# Redesigning a minibinder against a glutathione S-transferase C-terminal domain-containing protein

The target was a glutathione S-transferase C-terminal domain-containing protein from Gammaproteobacteria.

Target sequence: MEWETRARYDESIFFVLTELEQGLWTNGKHRFALPEEHRVSDILPTATFEFNKAVSTLSHWFDGDRFVLGEQFTMADIILAHTLNWAESFEFVVPEKLLNYKNRMYAREACKRALAKAG

Starting binder sequence: SEEEKLIKKYMKKMDKQKYLKKKVAKEADNGYEGTDNDDDIDEEFEELFEMLLEAQIEMDKIIKEIKKARKKKS

This is the structural model for those sequences.
Amino acid sequence: MEWETRARYDESIFFVLTELEQGLWTNGKHRFALPEEHRVSDILPTATFEFNKAVSTLSHWFDGDRFVLGEQFTMADIILAHTLNWAESFEFVVPEKLLNYKNRMYAREACKRALAKAG
Amino acid sequence: SEEEKLIKKYMKKMDKQKYLKKKVAKEADNGYEGTDNDDDIDEEFEELFEMLLEAQIEMDKIIKEIKKARKKKS
Repeated sequence: MEWETRARYDESIFFVLTELEQGLWTNGKHRFALPEEHRVSDILPTATFEFNKAVSTLSHWFDGDRFVLGEQFTMADIILAHTLNWAESFEFVVPEKLLNYKNRMYAREACKRALAKAG
Repeated sequence: SEEEKLIKKYMKKMDKQKYLKKKVAKEADNGYEGTDNDDDIDEEFEELFEMLLEAQIEMDKIIKEIKKARKKKS
């Protein structure tokens, strides 16, 4: 029972940090972080395509209701909500249900306290 | 070289964000134990989220400065 929950948690975090995040990393690198001679502007549409595919995959197993693992808030929600916020900041298309979820996570009192300290 | 300084600063913040997310994932021994209380995040997890948000806010500011510097050169 605990191992099954831990496995789902690890799988969710792994998906977010690899599949979901990689298009954002690629976009940021080729727009801002790489030296000009190493930037490949033609890769930017591929980064968008890959993010759209990853967020579509996420939508197949998480509809934005409650929390990513189900009934309880976990650190996986922090990681996912932050990544969705990053995608929104880069003007990637995030489905409305997932944006609503992200806003709900950011509206939690502990998250509002963290935002106030960070800002 | 102004743009080069900004790019290096951005890369440092990207690396910090990456490190913090890995740290959150590693500290997960208790992180998957959920809570019904919306206010009940232990102090360590709140602190890590604060640092993650700070890195993102700084990256957004640097992006604006890079865009401004590039427009000035065009």

All structures and binding outcomes here were predicted by computation, not measured.

## Variant 1

Changing binder Ala25 to Gly, Glu50 to Thr and Ile57 to Phe was predicted to be tolerated, and the starting binder remained the working design. In the binder's second helix, Thr50 kept target Ala114 and Lys117 but lost Ala118, while the larger Phe57 reached target Gly119. These small shifts may have balanced out.

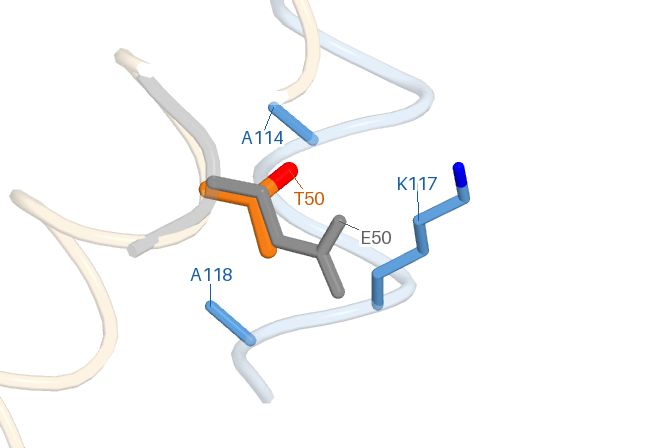
Binder Glu50 to Thr beside target Ala114, Lys117 and Ala118, with the old side chain gray, the new one orange and target residues blue. Dashes in these pictures mark polar contacts in a single prediction; the discussion ignores those that don't recur across predictions.

## Variant 2

Gln17 to Gly, Ala28 to Arg, Glu50 to Phe and Leu52 to Met were together predicted to diminish binding. Phe50 and Met52 kept their predecessors' partners. In the first helix, however, Gly17 had no side chain to lay against target His82, and binder Lys21 lost its hydrogen bond to that histidine, possibly explaining the decline.

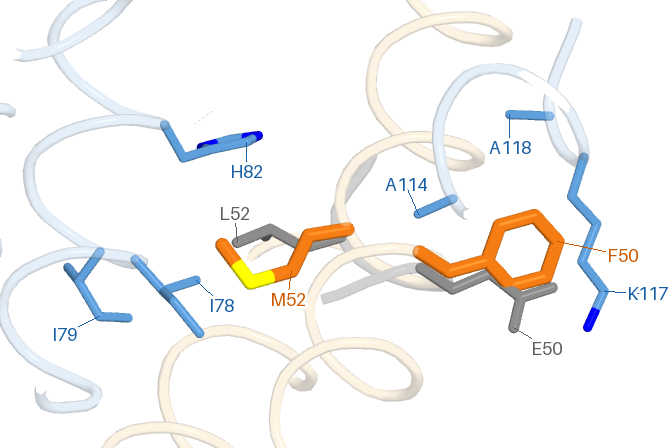
Binder Glu50 to Phe and Leu52 to Met near target His82, Ala114, Lys117 and Ala118.

## Variant 3

With Ala25 to Leu and Gly34 to Ala, predicted affinity was essentially unchanged, so neither was kept. Leu25 reached target Ile13, and Ala34, in the binder's connecting loop, met target Gln72. Lost backbone hydrogen bonds to target Phe73 and Arg108 may have offset this packing.

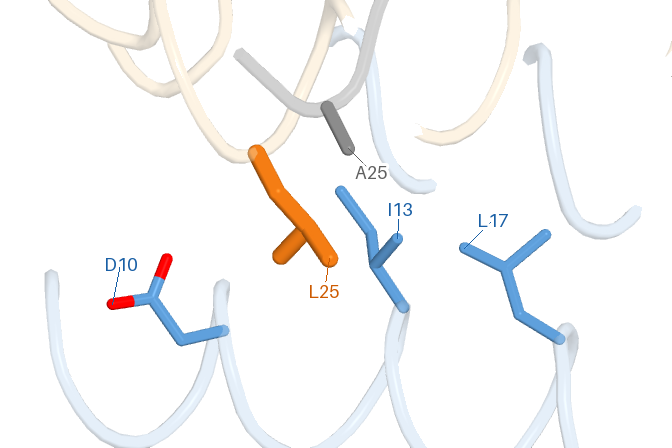
Binder Ala25 to Leu near target Asp10, Ile13 and Leu17.

## Variant 4

Glu3 to Asp with Tyr10 to Trp, both in the first helix, weakened the modelled interaction. The shorter Asp3 lost the salt bridge to target Arg39, and the bulkier Trp10 exchanged target Phe32 for Trp25 and Gly28. Either change could have been responsible.

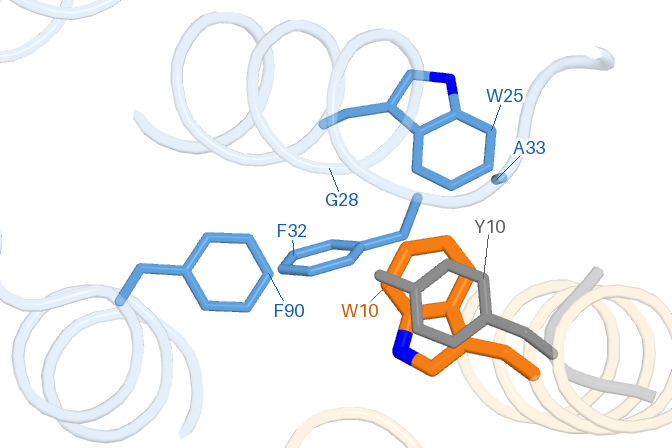
Binder Tyr10 to Trp among target Trp25, Gly28, Phe32 and Ala33.

## Variant 5

Phe45 to Met and Leu48 to Phe were predicted to boost binding, and this became the working design. In the second helix, Phe45 had rested only on target Met75, whereas flexible Met45 also reached Phe73, Thr74 and Ile78. Leu48 had lacked a stable partner, but Phe48 covered target Met75, Ile78 and Ile79. The pair probably buried this hydrophobic patch more fully.

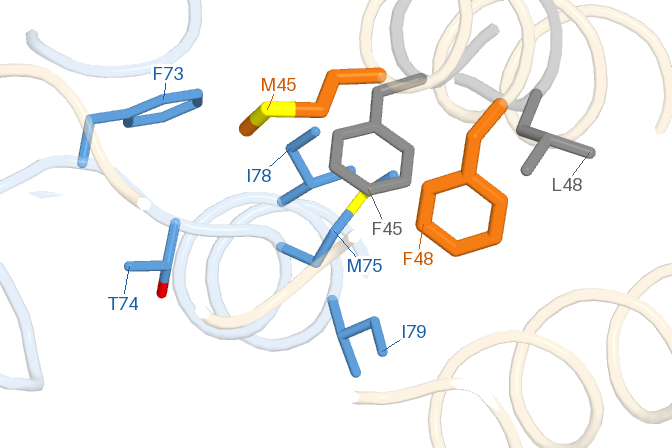
Binder Phe45 to Met and Leu48 to Phe against target Phe73, Thr74, Met75, Ile78 and Ile79.

## Variant 6

Glu46 to Ile with Leu52 to Tyr was predicted to be severely damaging. No reliable binding geometry emerged, so only the old contacts offer clues. Isoleucine could not replace Glu46's salt bridges to target Arg113 and Lys117, and tyrosine may have fitted poorly against target His82.

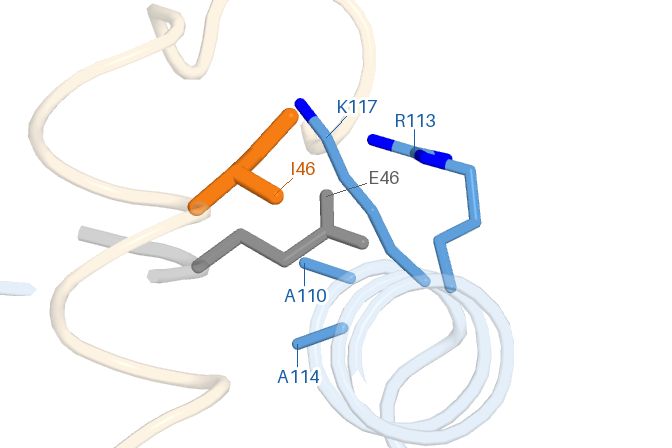
Binder Glu46 to Ile near target Ala110, Arg113, Ala114 and Lys117.

## Variant 7

After Leu52 to Gln and Glu54 to Phe, predicted affinity fell sharply, and the binder could not be placed with confidence. Glu54 had only grazed target Ala118, while Leu52 had rested on target His82. Losing that nonpolar contact is a plausible but unproven cause.

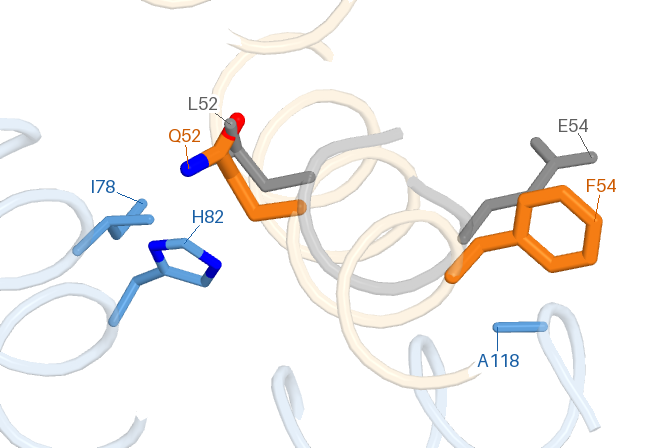
Binder Leu52 to Gln and Glu54 to Phe near target Ile78, His82 and Ala118.

## Variant 8

Glu54 to Ala, Gln56 to His, Ile57 to Thr and Ile66 to Met, all in the second helix, made the modelled interaction much weaker. The complex was too uncertain to interpret. Only Ile57 had been well packed, against target Ala118, so a smaller, more polar threonine may have been costly.

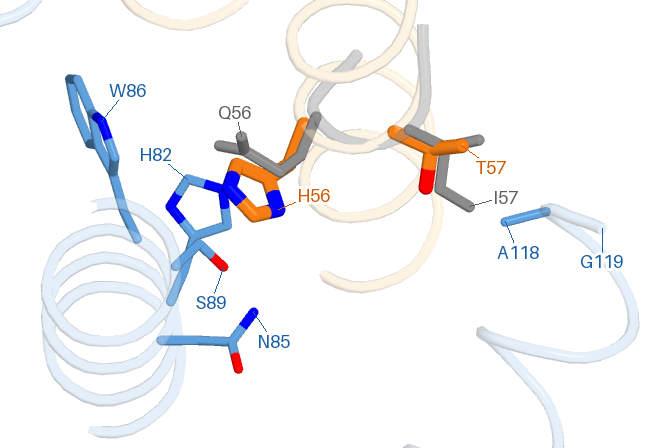
Binder Gln56 to His and Ile57 to Thr near target His82, Trp86 and Ala118.

## Variant 9

Met11 to Arg, Glu33 to Ile and Leu53 to Ala were predicted to be advantageous, and all were carried forward. Arg11 added a hydrogen bond to the backbone of target Ala33. In the loop, Ile33 packed against target Met1, Tyr9 and Thr74, where glutamate had found no lasting partner. These gains perhaps outweighed Ala53 keeping target Tyr106 but losing Ala114 and Leu115.

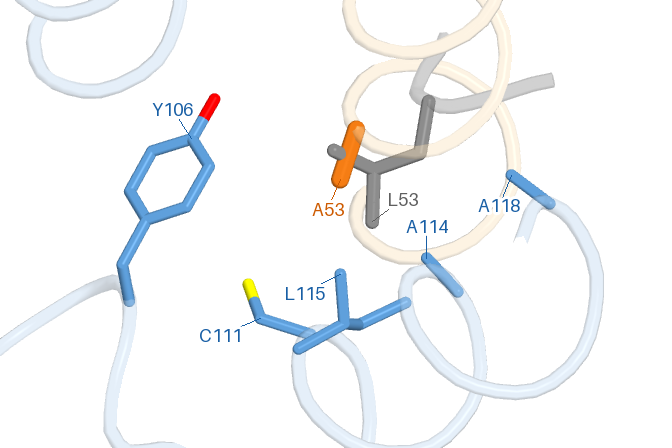
Binder Leu53 to Ala facing target Tyr106, Ala114 and Leu115.

## Variant 10

Glu46 to Pro with Glu54 to Val was predicted to diminish binding greatly. Neither new residue held onto the target: Glu46's salt bridge, by then to target Arg108, vanished, as did Glu54's packing against target Ala114 and Lys117. Proline lacks a backbone amide hydrogen and may also have distorted the second helix.

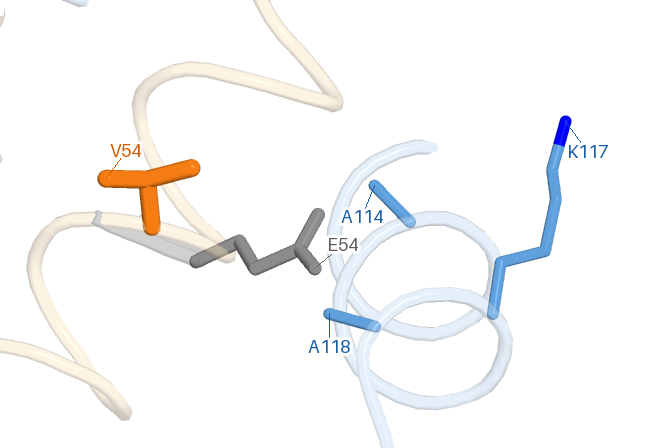
Binder Glu54 to Val near target Ala114, Lys117 and Ala118.

## Variant 11

Predicted affinity increased with Gly34 to Ser and Glu54 to Leu, giving a new working design. Ser34 made no persistent contact from the loop. Leu54 retained target Ala114 and Lys117 and added Ala118. Leucine suits helices and plausibly matched these alanine methyl groups, though it was not tested alone.

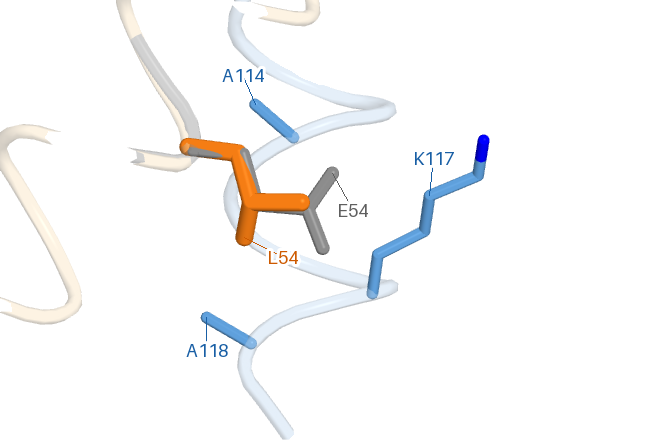
Binder Glu54 to Leu against target Ala114, Lys117 and Ala118.

## Variant 12

Val24 to Ile, Tyr32 to Asn and Asp36 to Lys were predicted to be tolerated but were not adopted. The small loop residue Asn32 gave up tyrosine's packing against target Met1, Tyr9 and Thr74. Ile24's added contact with target Met75, and new binder backbone hydrogen bonds to target Arg6, may have compensated.

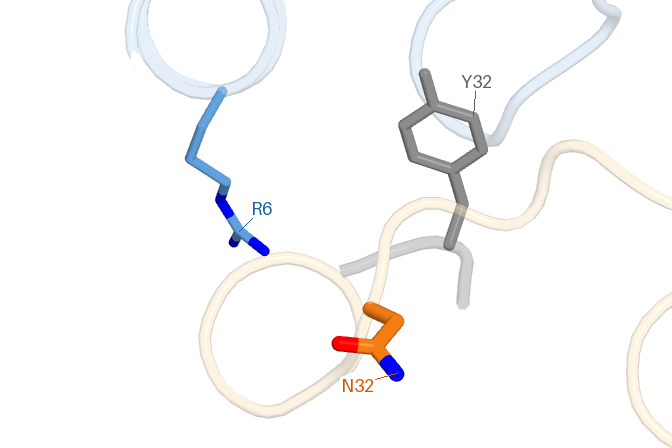
Binder Tyr32 to Asn near target Arg6, with the old binder superimposed on the new pose.

## Variant 13

Arg11 to Phe, Asp29 to Tyr, Glu50 to Gln and Ile63 to Val were predicted to be highly damaging. Uncharged Gln50 lost the salt bridges to target Arg113 and Lys117, and shorter Val63 no longer reached target Phe90. Hydrogen bonds from binder positions 11 and 29 to target Ala33 and Arg6 also disappeared, so the cost may have been shared.

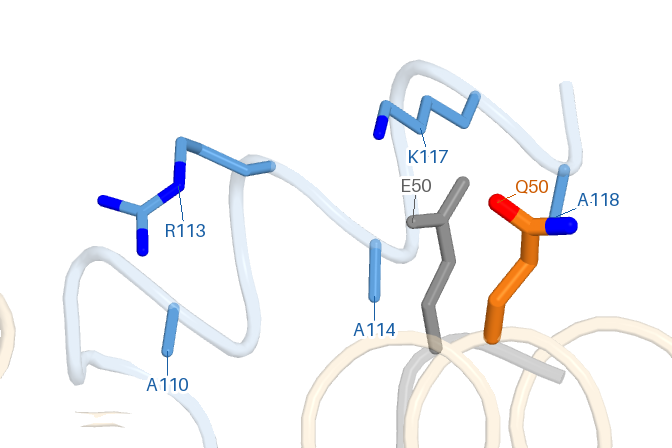
Binder Glu50 to Gln near target Ala110, Arg113, Ala114 and Lys117.

## Variant 14

The modelled interaction got weaker with Ala28 to Gly and Arg70 to Trp. Late in the first helix, Gly28 lost alanine's packing against target Met75 and its backbone hydrogen bond to target Tyr9, perhaps through added flexibility. Trp70 traded a hydrogen bond to the backbone of target Arg31 for contact with target Phe32.

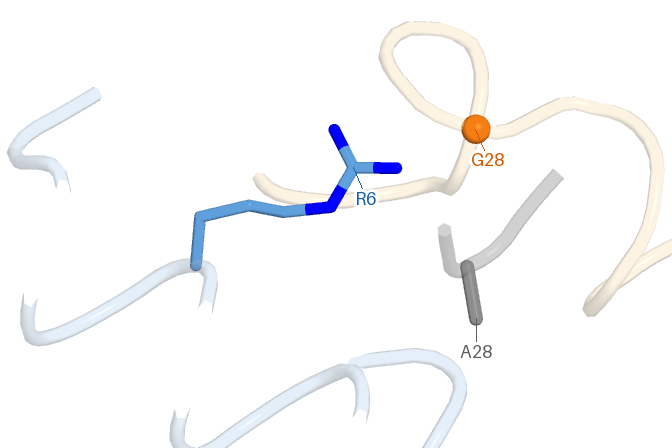
Binder Ala28 to Gly near target Arg6, with the old binder superimposed on the new pose.

## Variant 15

Ala28 to Tyr, Phe49 to Tyr, Leu52 to Thr and Ile66 to Trp caused a large decrease in predicted affinity. The binder shifted: Tyr49 lost target Met105, Tyr106 and Arg108, Thr52 left target His82, and Tyr28 left target Tyr9 and Met75. The extra hydroxyl at position 49 may have suited its largely nonpolar surroundings poorly.

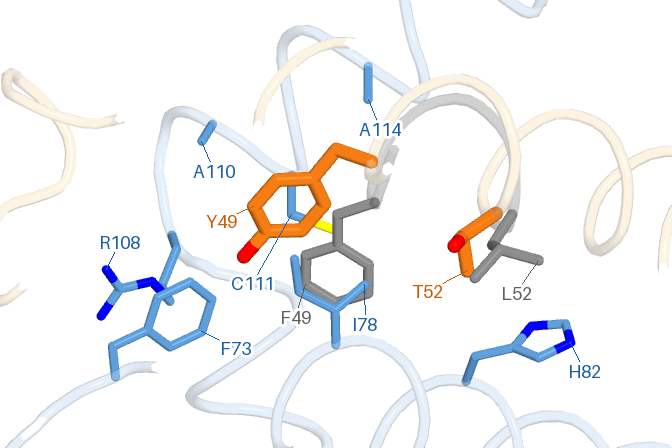
Binder Phe49 to Tyr and Leu52 to Thr near target Phe73, Ile78, His82 and Cys111.

## Variant 16

Ala25 to Val with Phe49 to Leu was predicted to diminish binding substantially. Val25, like alanine, only brushed the target. Leu49 kept target Ile78 and Cys111 and gained Ala110, but lost Phe73, Met105, Tyr106 and Arg108, suggesting that it was too small to replace the ring.

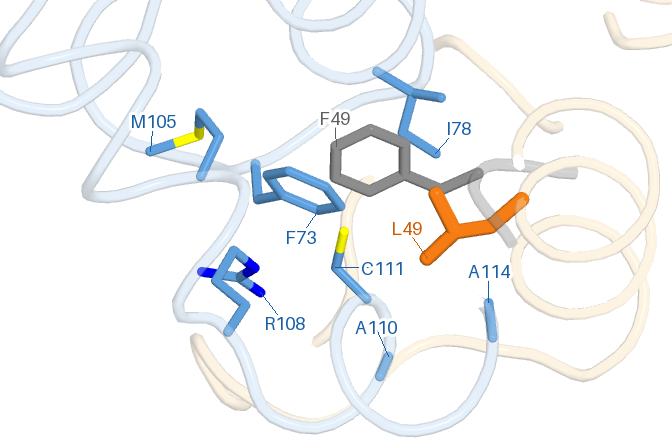
Binder Phe49 to Leu among target Phe73, Ile78, Met105 and Cys111.

## Variant 17

Ile7 to Gln, Lys21 to Leu, Met59 to Lys and Arg70 to Trp strengthened the modelled interaction and entered the working design. Where Ile7 had made only glancing contacts, Gln7 hydrogen-bonded to the backbone of target Ala33. Leu21 gave up lysine's hydrogen bonds and its salt bridge to target Glu21, but packed against target Trp25 and His82, possibly sparing the cost of burying a charge. Lys59 skimmed target Trp86. Trp70 again met target Phe32, which hints that Gly28 was the liability in variant 14.

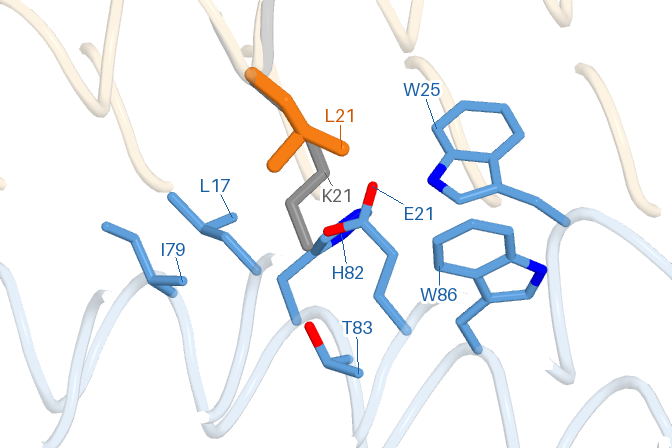
Binder Lys21 to Leu among target Glu21, Trp25, His82 and Thr83.

## Variant 18

Ala28 to Gly with Asp29 to Ala was predicted to be damaging. Their backbone hydrogen bonds to target Tyr9 and Arg6 were lost, apparently outweighing the removal of Asp29's charge from beside target Asp10. Glycine may again have loosened the end of the first helix.

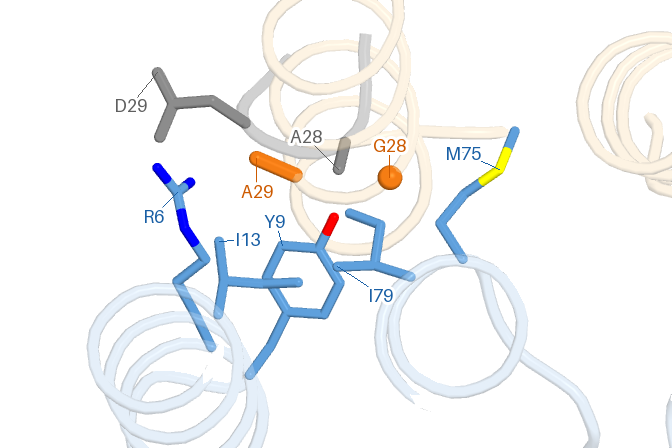
Binder Ala28 to Gly and Asp29 to Ala near target Arg6, Tyr9 and Met75.

## Variant 19

With Ala25 to Leu and Asp29 to Ala, predicted affinity decreased steeply, and no dependable complex was obtained. Leu25 had been tolerated in variant 3, so suspicion falls on losing Asp29 beside target Arg6, although the surrounding binder had since changed.

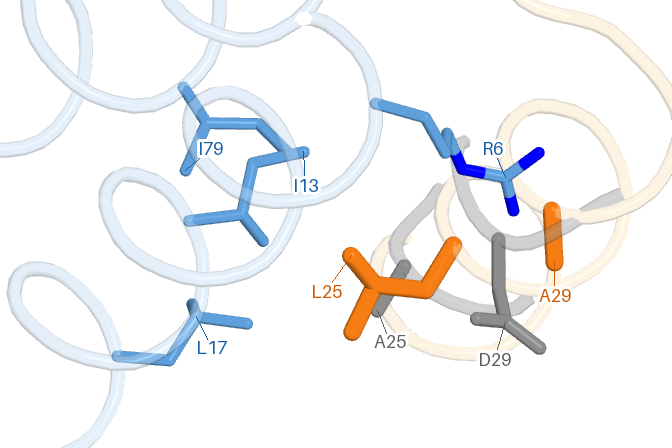
Binder Asp29 to Ala and Ala25 to Leu near target Arg6, Ile13 and Leu17.

## What the predictions favor

The best design was variant 17, which retained the substitutions from variants 5, 9 and 11 and was predicted to bind far better than the starting binder.

Final binder sequence: SEEEKLQKKYRKKMDKQKYLLKKVAKEADNGYISTDNDDDIDEEMEEFFEMLALAQIEKDKIIKEIKKAWKKKS

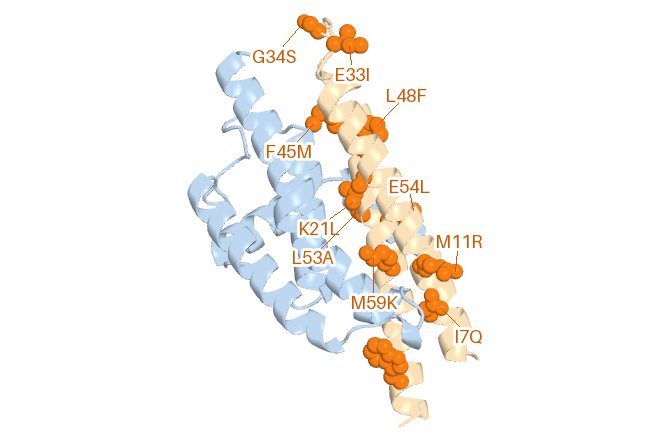
The final complex, with the target pale blue, the binder pale orange and side chains that differ from the start as orange spheres.

Substitutions always came in groups, so individual preferences remain inferences. The predictions favor a hydrophobic core of binder Met45, Phe48 and Phe49 over target Phe73, Met75, Ile78 and Tyr106, with leucines at binder positions 21 and 52 against target His82. They also favor nonpolar binder Leu54 and Ile57 beside target Ala118, and Tyr10, Ile63 and Trp70 around target Phe32.

Among polar contacts, they favor acidic binder Glu46 and Glu50 facing target Arg108, Arg113 and Lys117, although Thr50 was tolerated early on. A hydrogen-bond donor such as binder Gln7 appears to suit the backbone of target Ala33.

They argue against glycine or bulky side chains at binder position 28, proline at 46, and replacing Asp29, Phe49 or Leu52. Every variant carrying one of those changes was predicted to bind more weakly.